Researcher: The target is a SpoU-type tRNA/rRNA methyltransferase domain-containing protein from Alphaproteobacteria.

Target sequence, possibly a single domain: MKGFFGIGVESVSKSMNVGSLFRSGHAFGASFIFTVNANYNTRKGEQSDTSVSTEHIPFYKFPDASSLVLPKLCKLVGVELIDDAVELPSFHHPLQAAYILGPERGNLSSAILEKCSHTVKIPTKFCINLGLAGAIIMYDRMLALGKFPNRPTTSRKTSSAFGLNEKQMKSFEVKTPLAELNELKELTLQDD

Starting minibinder: MYEVKIILEGKTFELEAATKQSIKKQILRTYLIYKSQGDFGDKAFKETKDILKNIDKYVKKLQ

Modelled complex:
Amino acid sequence: MKGFFGIGVESVSKSMNVGSLFRSGHAFGASFIFTVNANYNTRKGEQSDTSVSTEHIPFYKFPDASSLVLPKLCKLVGVELIDDAVELPSFHHPLQAAYILGPERGNLSSAILEKCSHTVKIPTKFCINLGLAGAIIMYDRMLALGKFPNRPTTSRKTSSAFGLNEKQMKSFEVKTPLAELNELKELTLQDD
Amino acid sequence: MYEVKIILEGKTFELEAATKQSIKKQILRTYLIYKSQGDFGDKAFKETKDILKNIDKYVKKLQ
Repeated sequence: MKGFFGIGVESVSKSMNVGSLFRSGHAFGASFIFTVNANYNTRKGEQSDTSVSTEHIPFYKFPDASSLVLPKLCKLVGVELIDDAVELPSFHHPLQAAYILGPERGNLSSAILEKCSHTVKIPTKFCINLGLAGAIIMYDRMLALGKFPNRPTTSRKTSSAFGLNEKQMKSFEVKTPLAELNELKELTLQDD
Repeated sequence: MYEVKIILEGKTFELEAATKQSIKKQILRTYLIYKSQGDFGDKAFKETKDILKNIDKYVKKLQ
């Protein structure tokens, strides 16, 4: 089974604060984006920011921590600057992971932390912008789990691979019989 | 913007996207992801099929 990840936030109050995170999530190859207990208006320009990302990957809105539903084998990873958290440079990313960041002000709830299989921190002196924190986490995952050539020392780079999630949708399809897959795809394509 | 609240095999998802077509793509991808992980069986297949076939009954347009 190929790895995948989702990226999300808890208790966000402004959709603009998450727009760049979700756009970056799409760019880094997130399979889904999500919010828990989000409290913002989705009108006008804020919709424009999130709508670009949601055209390509699912955007789940969970009302509270008890409503959070992740795929069975997916591990919840809390991103929080707390003493018990593993420092990111030493963190082993789960093959199937959902990263959840805390609100613009405050911390992840105790309810979410209780659901986390892992807690990771970017070892900074103080909390950083959630969009920047998310990008750093996703870039570290890409480095840790990606199949990149070693950094060159004396020879020029001969090839580069961006195949991180290129076949990810195919891997999700493996457990669905072909006839059922084709039927659902056909229904998805149907419109007026 | 469109929003949908669906239930697949007892699991509730609220999805948001700019178009109905994007909502349908998200629903299909949700089914496939969770099926691949062992969450979904035949009930979720039938539910997904019904929702995709009847999407207008499930979506709400946001202001």

Modeller: Every structure and binding outcome here comes from prediction, and nothing is measured.

Researcher: The first step is I33M with Q37M, in the binder's first helix. What happens?

Modeller: Computed binding goes up, and both edits are kept. Met33 retains isoleucine's contacts with the target's Pro71 and Phe172, trading Ser31 for the target's Phe4, Phe32 and Tyr60. Met37 keeps glutamine's neighbours and adds the target's Met1, Lys72 and Gln96. Flexible, nonpolar methionine probably suits this aromatic patch, though neither edit can be credited alone.

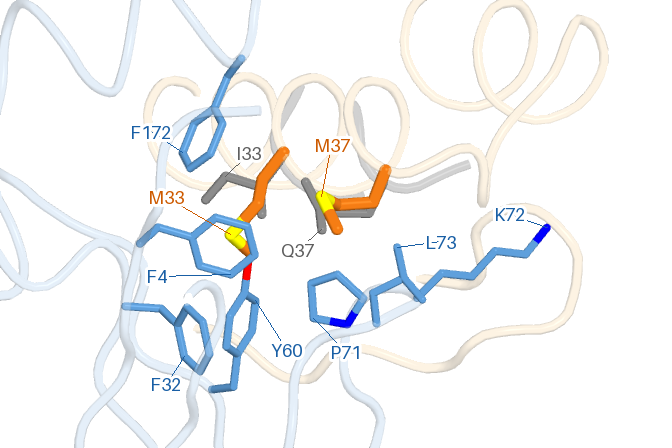
I33M and Q37M near target Phe4, Phe32, Tyr60 and Pro71, with old side chains gray, new ones orange and target residues blue. Each close-up shows one of several predicted models, with close polar atoms joined by dashes; the text follows the consensus of the predictions, so the two can differ.

Researcher: What about L15E, L32F and K53E on that design?

Modeller: The predicted effect is strongly negative, so they are dropped. The binder shifts: on its second strand, position 15 leaves the target's Tyr60 for a salt bridge with Lys72, while its new Phe32 moves from the target's Phe172 toward Tyr60 and Pro71. Glu53 still touches target Leu187. The salt bridge apparently cannot make up for the disturbed packing.

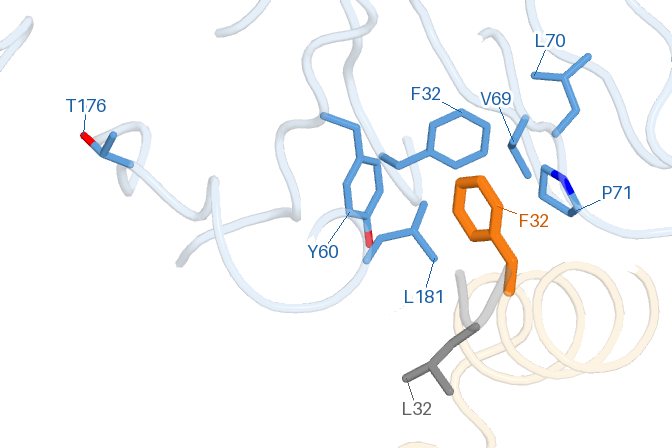
L32F with target Phe32, Tyr60, Pro71 and Leu181.

Researcher: And K24Y, K25A and D39M?

Modeller: Computed binding falls sharply. In the first helix, Lys24 hydrogen-bonds to the target backbone at Leu187 and Gln190 and pairs with Asp192; tyrosine only rests on Thr188. Ala25 picks up target His56, but in the binder's loop Met39 loses aspartate's hydrogen bond to the target's Lys72 backbone. Those lost polar links are a likely cost, and the edits are discarded.

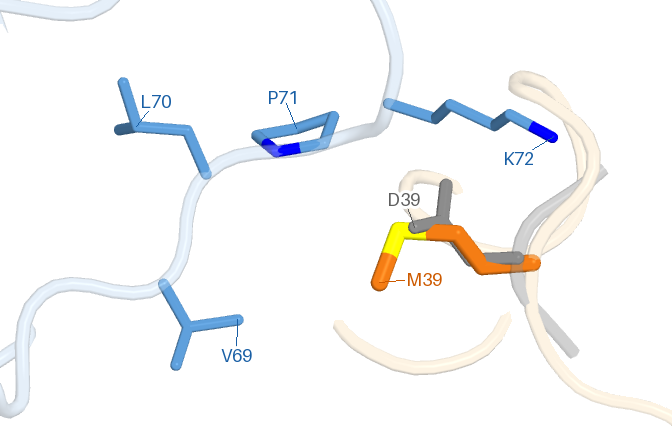
D39M beside target Pro71 and Lys72.

Researcher: Next come K11T, T30S and M33E.

Modeller: The predicted effect is very negative, and no reliable binding arrangement emerges. In the best design so far, Lys11 touches target Val69, Thr30 hydrogen-bonds to target Tyr60, and Met33 sits among aromatic rings. Burying a glutamate's charge there is a plausible cause, though it is not isolated.

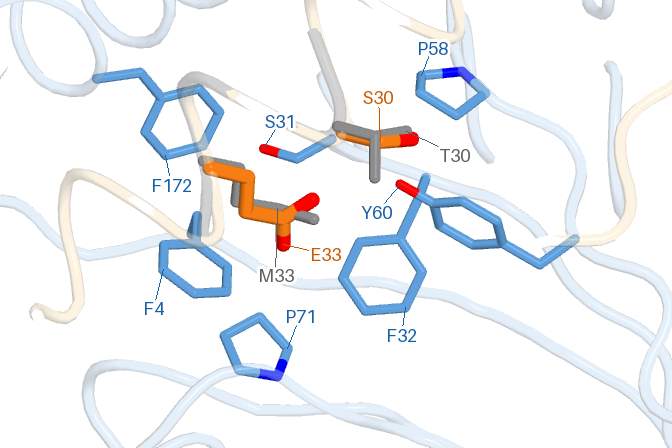
M33E and T30S laid onto the earlier design's pose, near target Phe4, Tyr60 and Phe172.

Researcher: How do E16M and Y34L fare?

Modeller: Computed binding goes down, and neither stays. On the second strand, Met16 gives up glutamate's salt bridge to target Lys61 and hydrogen bond to Thr42. In the first helix, Tyr34 covers the target's Val69, Leu70 and Pro71 and hydrogen-bonds to the Val69 backbone, whereas leucine reaches only Pro71. Both replacements lack the polar groups those bonds need.

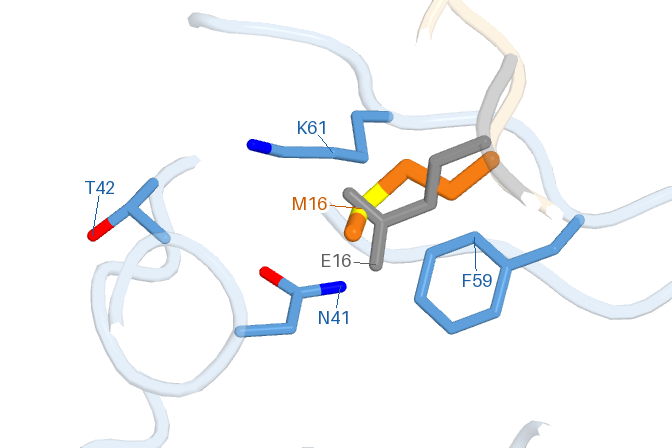
E16M among target Asn41, Thr42, Phe59 and Lys61.

Researcher: What do E14I, Q21K and Q26M do?

Modeller: Their predicted effect is positive, and all three join the best design so far. Ile14, a residue well suited to strands, keeps the backbone hydrogen bond to target Lys61 and adds Pro63. In the first helix, Met26 exchanges glutamine's hydrogen bonds to the target backbone for packing along His56, Ile57 and Pro58. Position 21 only grazes the target either way, so broader nonpolar contact seems the likelier reason.

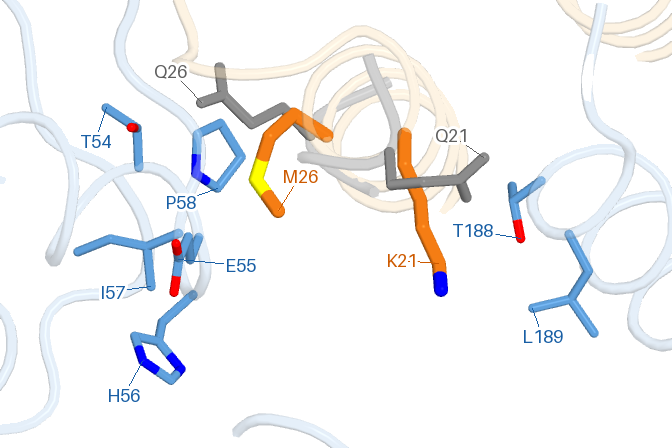
Q26M and Q21K with target His56, Ile57, Pro58 and Thr188.

Researcher: Then Y31F, Y34D and F45D?

Modeller: Computed binding declines, so these are set aside. Phe31 loses tyrosine's contact with target Leu184, and Asp45, in the second helix, loses phenylalanine's contacts with Glu180 and Leu184. Asp34 touches only target Pro71, probably being too short and charged to cover that nonpolar loop.

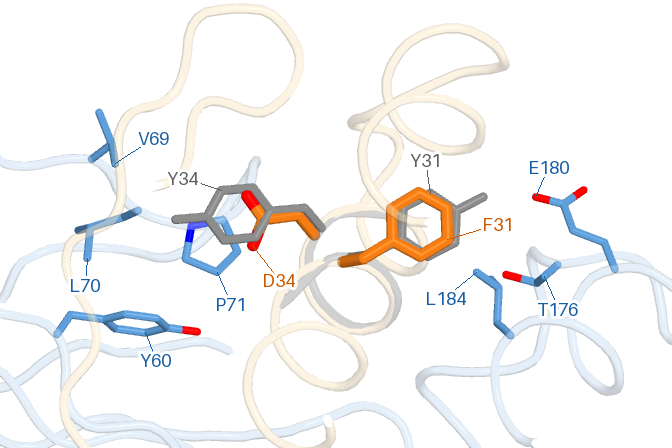
Y34D and Y31F near target Val69, Pro71 and Leu184.

Researcher: Suppose Y31F and Y34D come with I14E instead.

Modeller: The predicted effect is heavily negative, with no dependable placement of the binder. The edits remove the isoleucine that meets target Pro63, along with both tyrosines. Earlier designs dock with Glu14, so the combination is probably at fault.

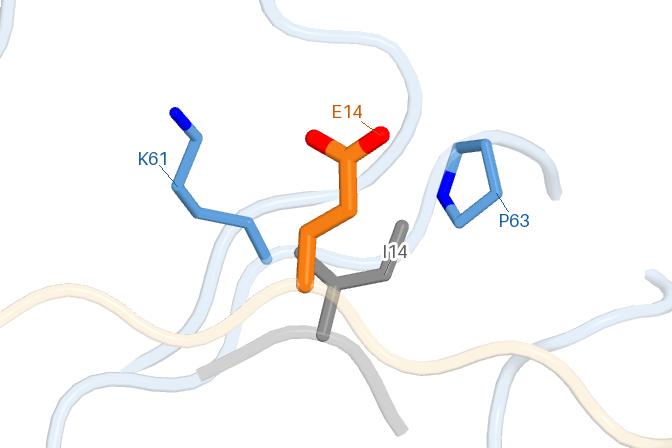
I14E beside target Lys61 and Pro63.

Researcher: What about L15Y with Y34I?

Modeller: Computed binding drops steeply, and again the model finds no convincing complex. Tyrosine may be too bulky where Leu15 meets the target's Tyr60, and isoleucine cannot supply Tyr34's side-chain hydrogen bond to target Val69. The best design so far stands.

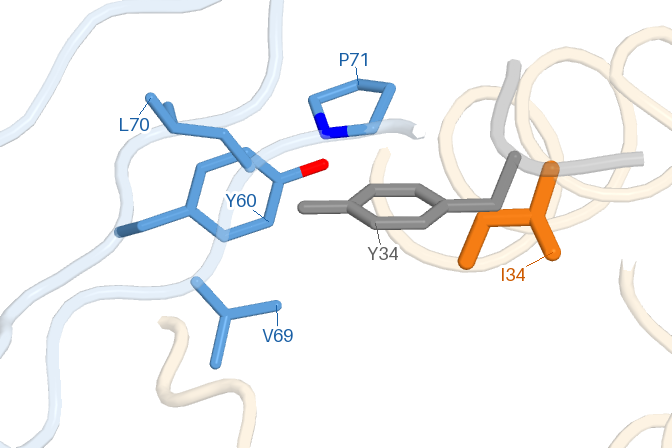
Y34I laid onto the earlier design's pose, near target Tyr60, Val69, Leu70 and Pro71.

Researcher: And E3P, L15D and T48I?

Modeller: They have a large negative predicted effect and are dropped. Pro3 removes a salt bridge to target Lys61 and may distort the binder's first strand. Asp15 hydrogen-bonds to the target's Phe59 backbone but abandons Tyr60, whose ring probably prefers leucine. Ile48 touches target Leu184 just as threonine does.

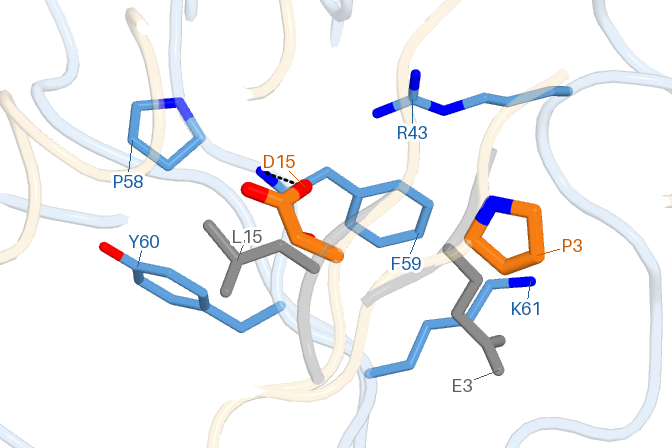
L15D and E3P with target Phe59, Tyr60 and Lys61.

Researcher: The next step is A18P, R29K and D42E.

Modeller: Computed binding rises, and all three are carried forward. In the loop before the first helix, alanine only brushes the target, while Pro18 settles against its Ser51, Thr54 and Glu55 and may stiffen the turn. Lys29 preserves arginine's hydrogen bond to the target's His56 backbone but loses Ile57 and Met169. Glu42, like aspartate, sits near the like-charged target Glu180. Proline offers the clearest explanation, though it is not tested alone.

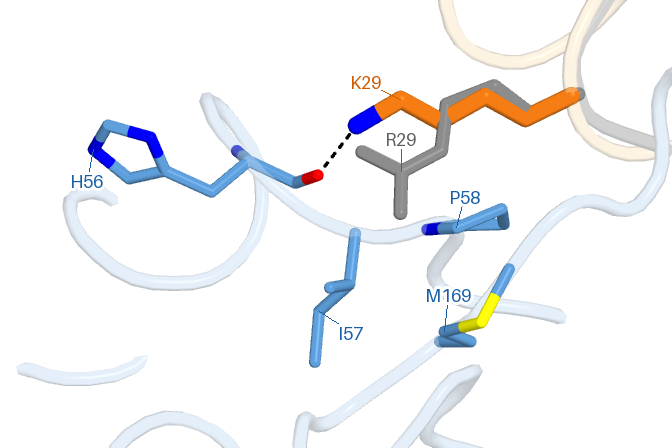
R29K near target His56, Ile57, Pro58 and Met169.

Researcher: What follows from K11R, K29R and L62F?

Modeller: The predicted effect is negative, so none is kept. Arg11 still touches target Val69, Arg29 regains target Met169, and Phe62, near the binder's end, makes no lasting contact. The binder's Met37 loses target Lys72, but the contacts do not really explain the decline.

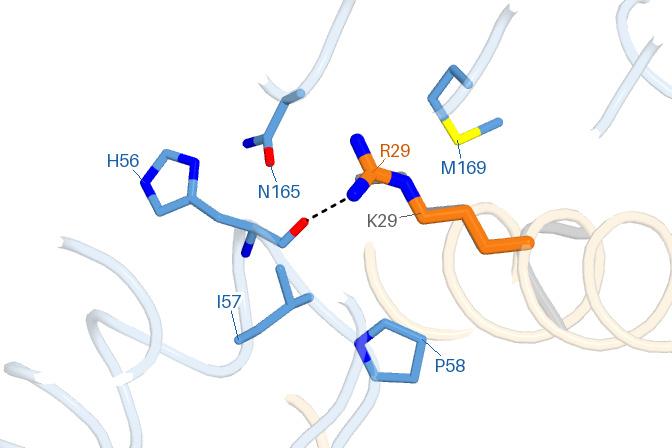
K29R with target His56, Pro58 and Met169.

Researcher: How about L32D and F45D?

Modeller: Computed binding is essentially unchanged, and the best design so far stays. Leu32 touches the target's Phe172, Thr176 and Leu181, and Phe45 its Glu180 and Leu184; neither aspartate holds any steady contact. That packing appears dispensable, which suggests the tyrosine edits matter more in the earlier step containing F45D.

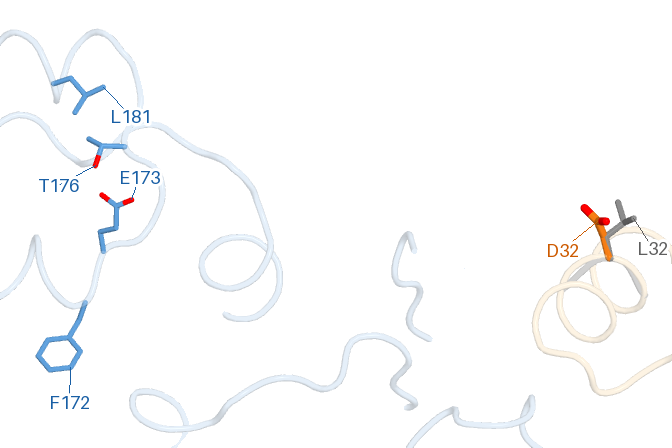
L32D near target Phe172, Thr176 and Leu181.

Researcher: And T30G, K35L and E42Y?

Modeller: The predicted effect is about neutral, and they are not adopted. Gly30 loses threonine's hydrogen bond to target Tyr60, Leu35 loses lysine's contact with target Lys175, and Tyr42 removes the like charge near target Glu180. The binder's Tyr34 now reaches Tyr60, so gains and losses may cancel.

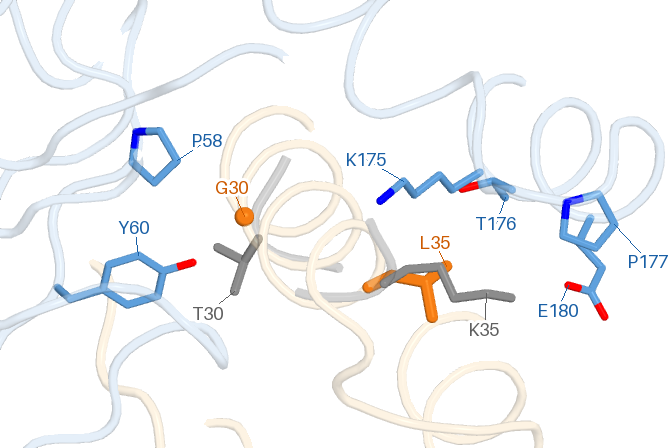
T30G and K35L with target Pro58, Tyr60 and Lys175.

Researcher: What happens with M33W, K35Y and G38E?

Modeller: Computed binding goes far down, with no trustworthy docked structure, so they are dropped. Rigid tryptophan may overfill Met33's space among the target's Phe4, Phe32 and Tyr60. Tyr35 replaces the lysine beside target Lys175, and Glu38 removes a glycine that may let the binder's loop turn near target Lys72. Any of these could contribute.

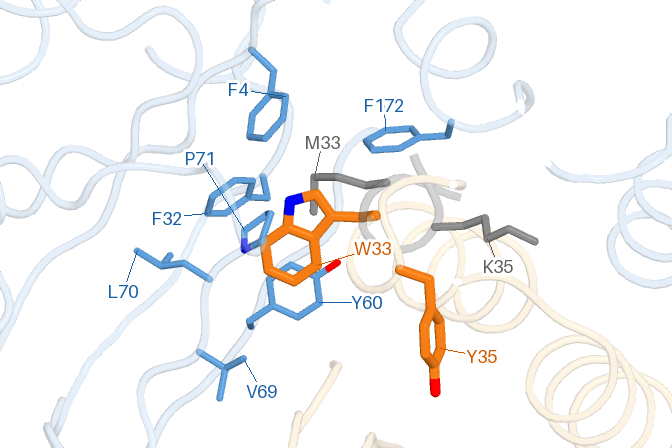
M33W and K35Y near target Phe4, Phe32, Tyr60 and Phe172.

Researcher: Then M26I, D39L and E42D?

Modeller: Here the predicted effect is markedly negative, and the edits are left out. Shorter, branched Ile26 no longer reaches target His56. Leu39 loses target Pro71 and the hydrogen bond to the Lys72 backbone, while Asp42 stays near target Glu180. The binder's Glu16 also loses its backbone pairing with target Phe59. As with D39M, a nonpolar residue seems a poor substitute for Asp39.

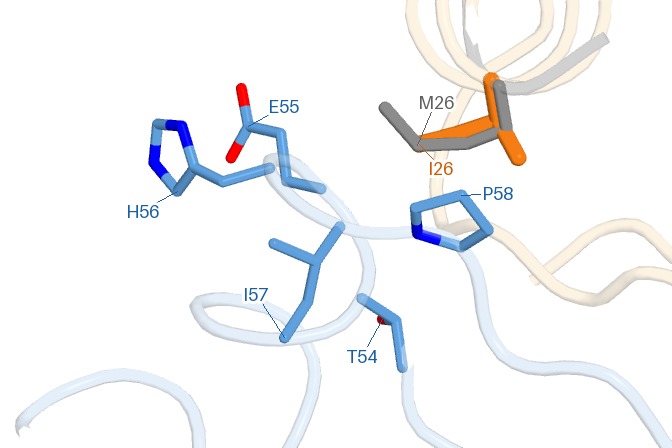
M26I alongside target His56, Ile57 and Pro58.

Researcher: What about E3P, L28M and K29Y?

Modeller: Computed binding goes down, and these are not kept. Pro3 again forfeits the salt bridge to target Lys61. Met28 matches leucine's contacts with the target's Leu184, Lys185 and Thr188. Tyr29 swaps the hydrogen bond to the target's His56 backbone for one to Ser31 and adds Met169 and Phe172. That wider contact apparently does not outweigh the losses.

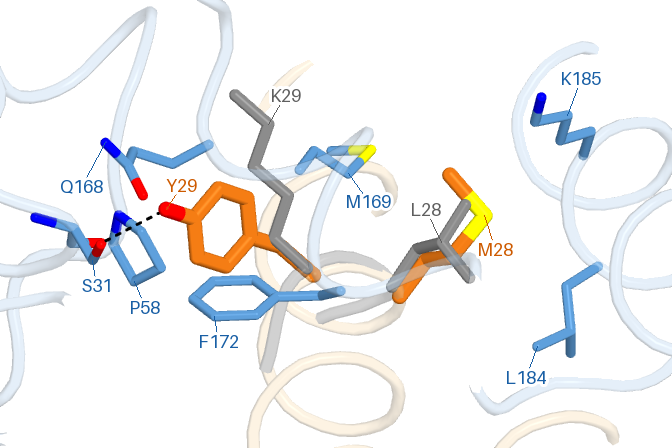
K29Y and L28M with target Ser31, Pro58, Phe172 and Leu184.

Researcher: Which design is best overall?

Modeller: The one carrying E14I, A18P, Q21K, Q26M, R29K, I33M, Q37M and D42E. Its computed binding is far above the start's, and its interface is predicted with confidence.

Its sequence: MYEVKIILEGKTFILEAPTKKSIKKMILKTYLMYKSMGDFGEKAFKETKDILKNIDKYVKKLQ

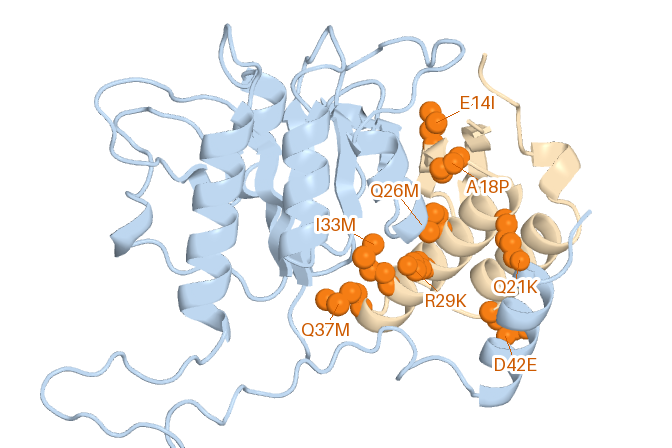
The whole final complex, with the target pale blue, the binder pale orange and side chains that differ from the start as orange spheres.

Researcher: What does this target want from a binder?

Modeller: Since the edits come in groups, preferences at single positions are inferences. The predictions favor flexible nonpolar side chains on the target's patch around Phe4, Tyr60 and Pro71, supplied by the binder's Met33 and Met37. They also favor a binder strand paired with target Phe59 and Lys61, carrying Ile14 and Leu15 for packing, with Glu3 and Glu16 answering Lys61's charge. The binder's Pro18 and Met26 cover the target between Ser51 and Pro58.

The predictions also favor keeping side chains that hydrogen-bond to the target backbone: Tyr34 to Val69, Asp39 to Lys72, Lys24 to Leu187 and Gln190, and Lys29 to His56. The binder's Leu28 and Leu52 pack against the target helix around Leu184, while its positions 30, 32, 35, 42 and 45 look more forgiving.

They disfavor charge or large rings at binder positions 15 and 33, smaller replacements for Tyr34, nonpolar residues at 39, and proline at 3.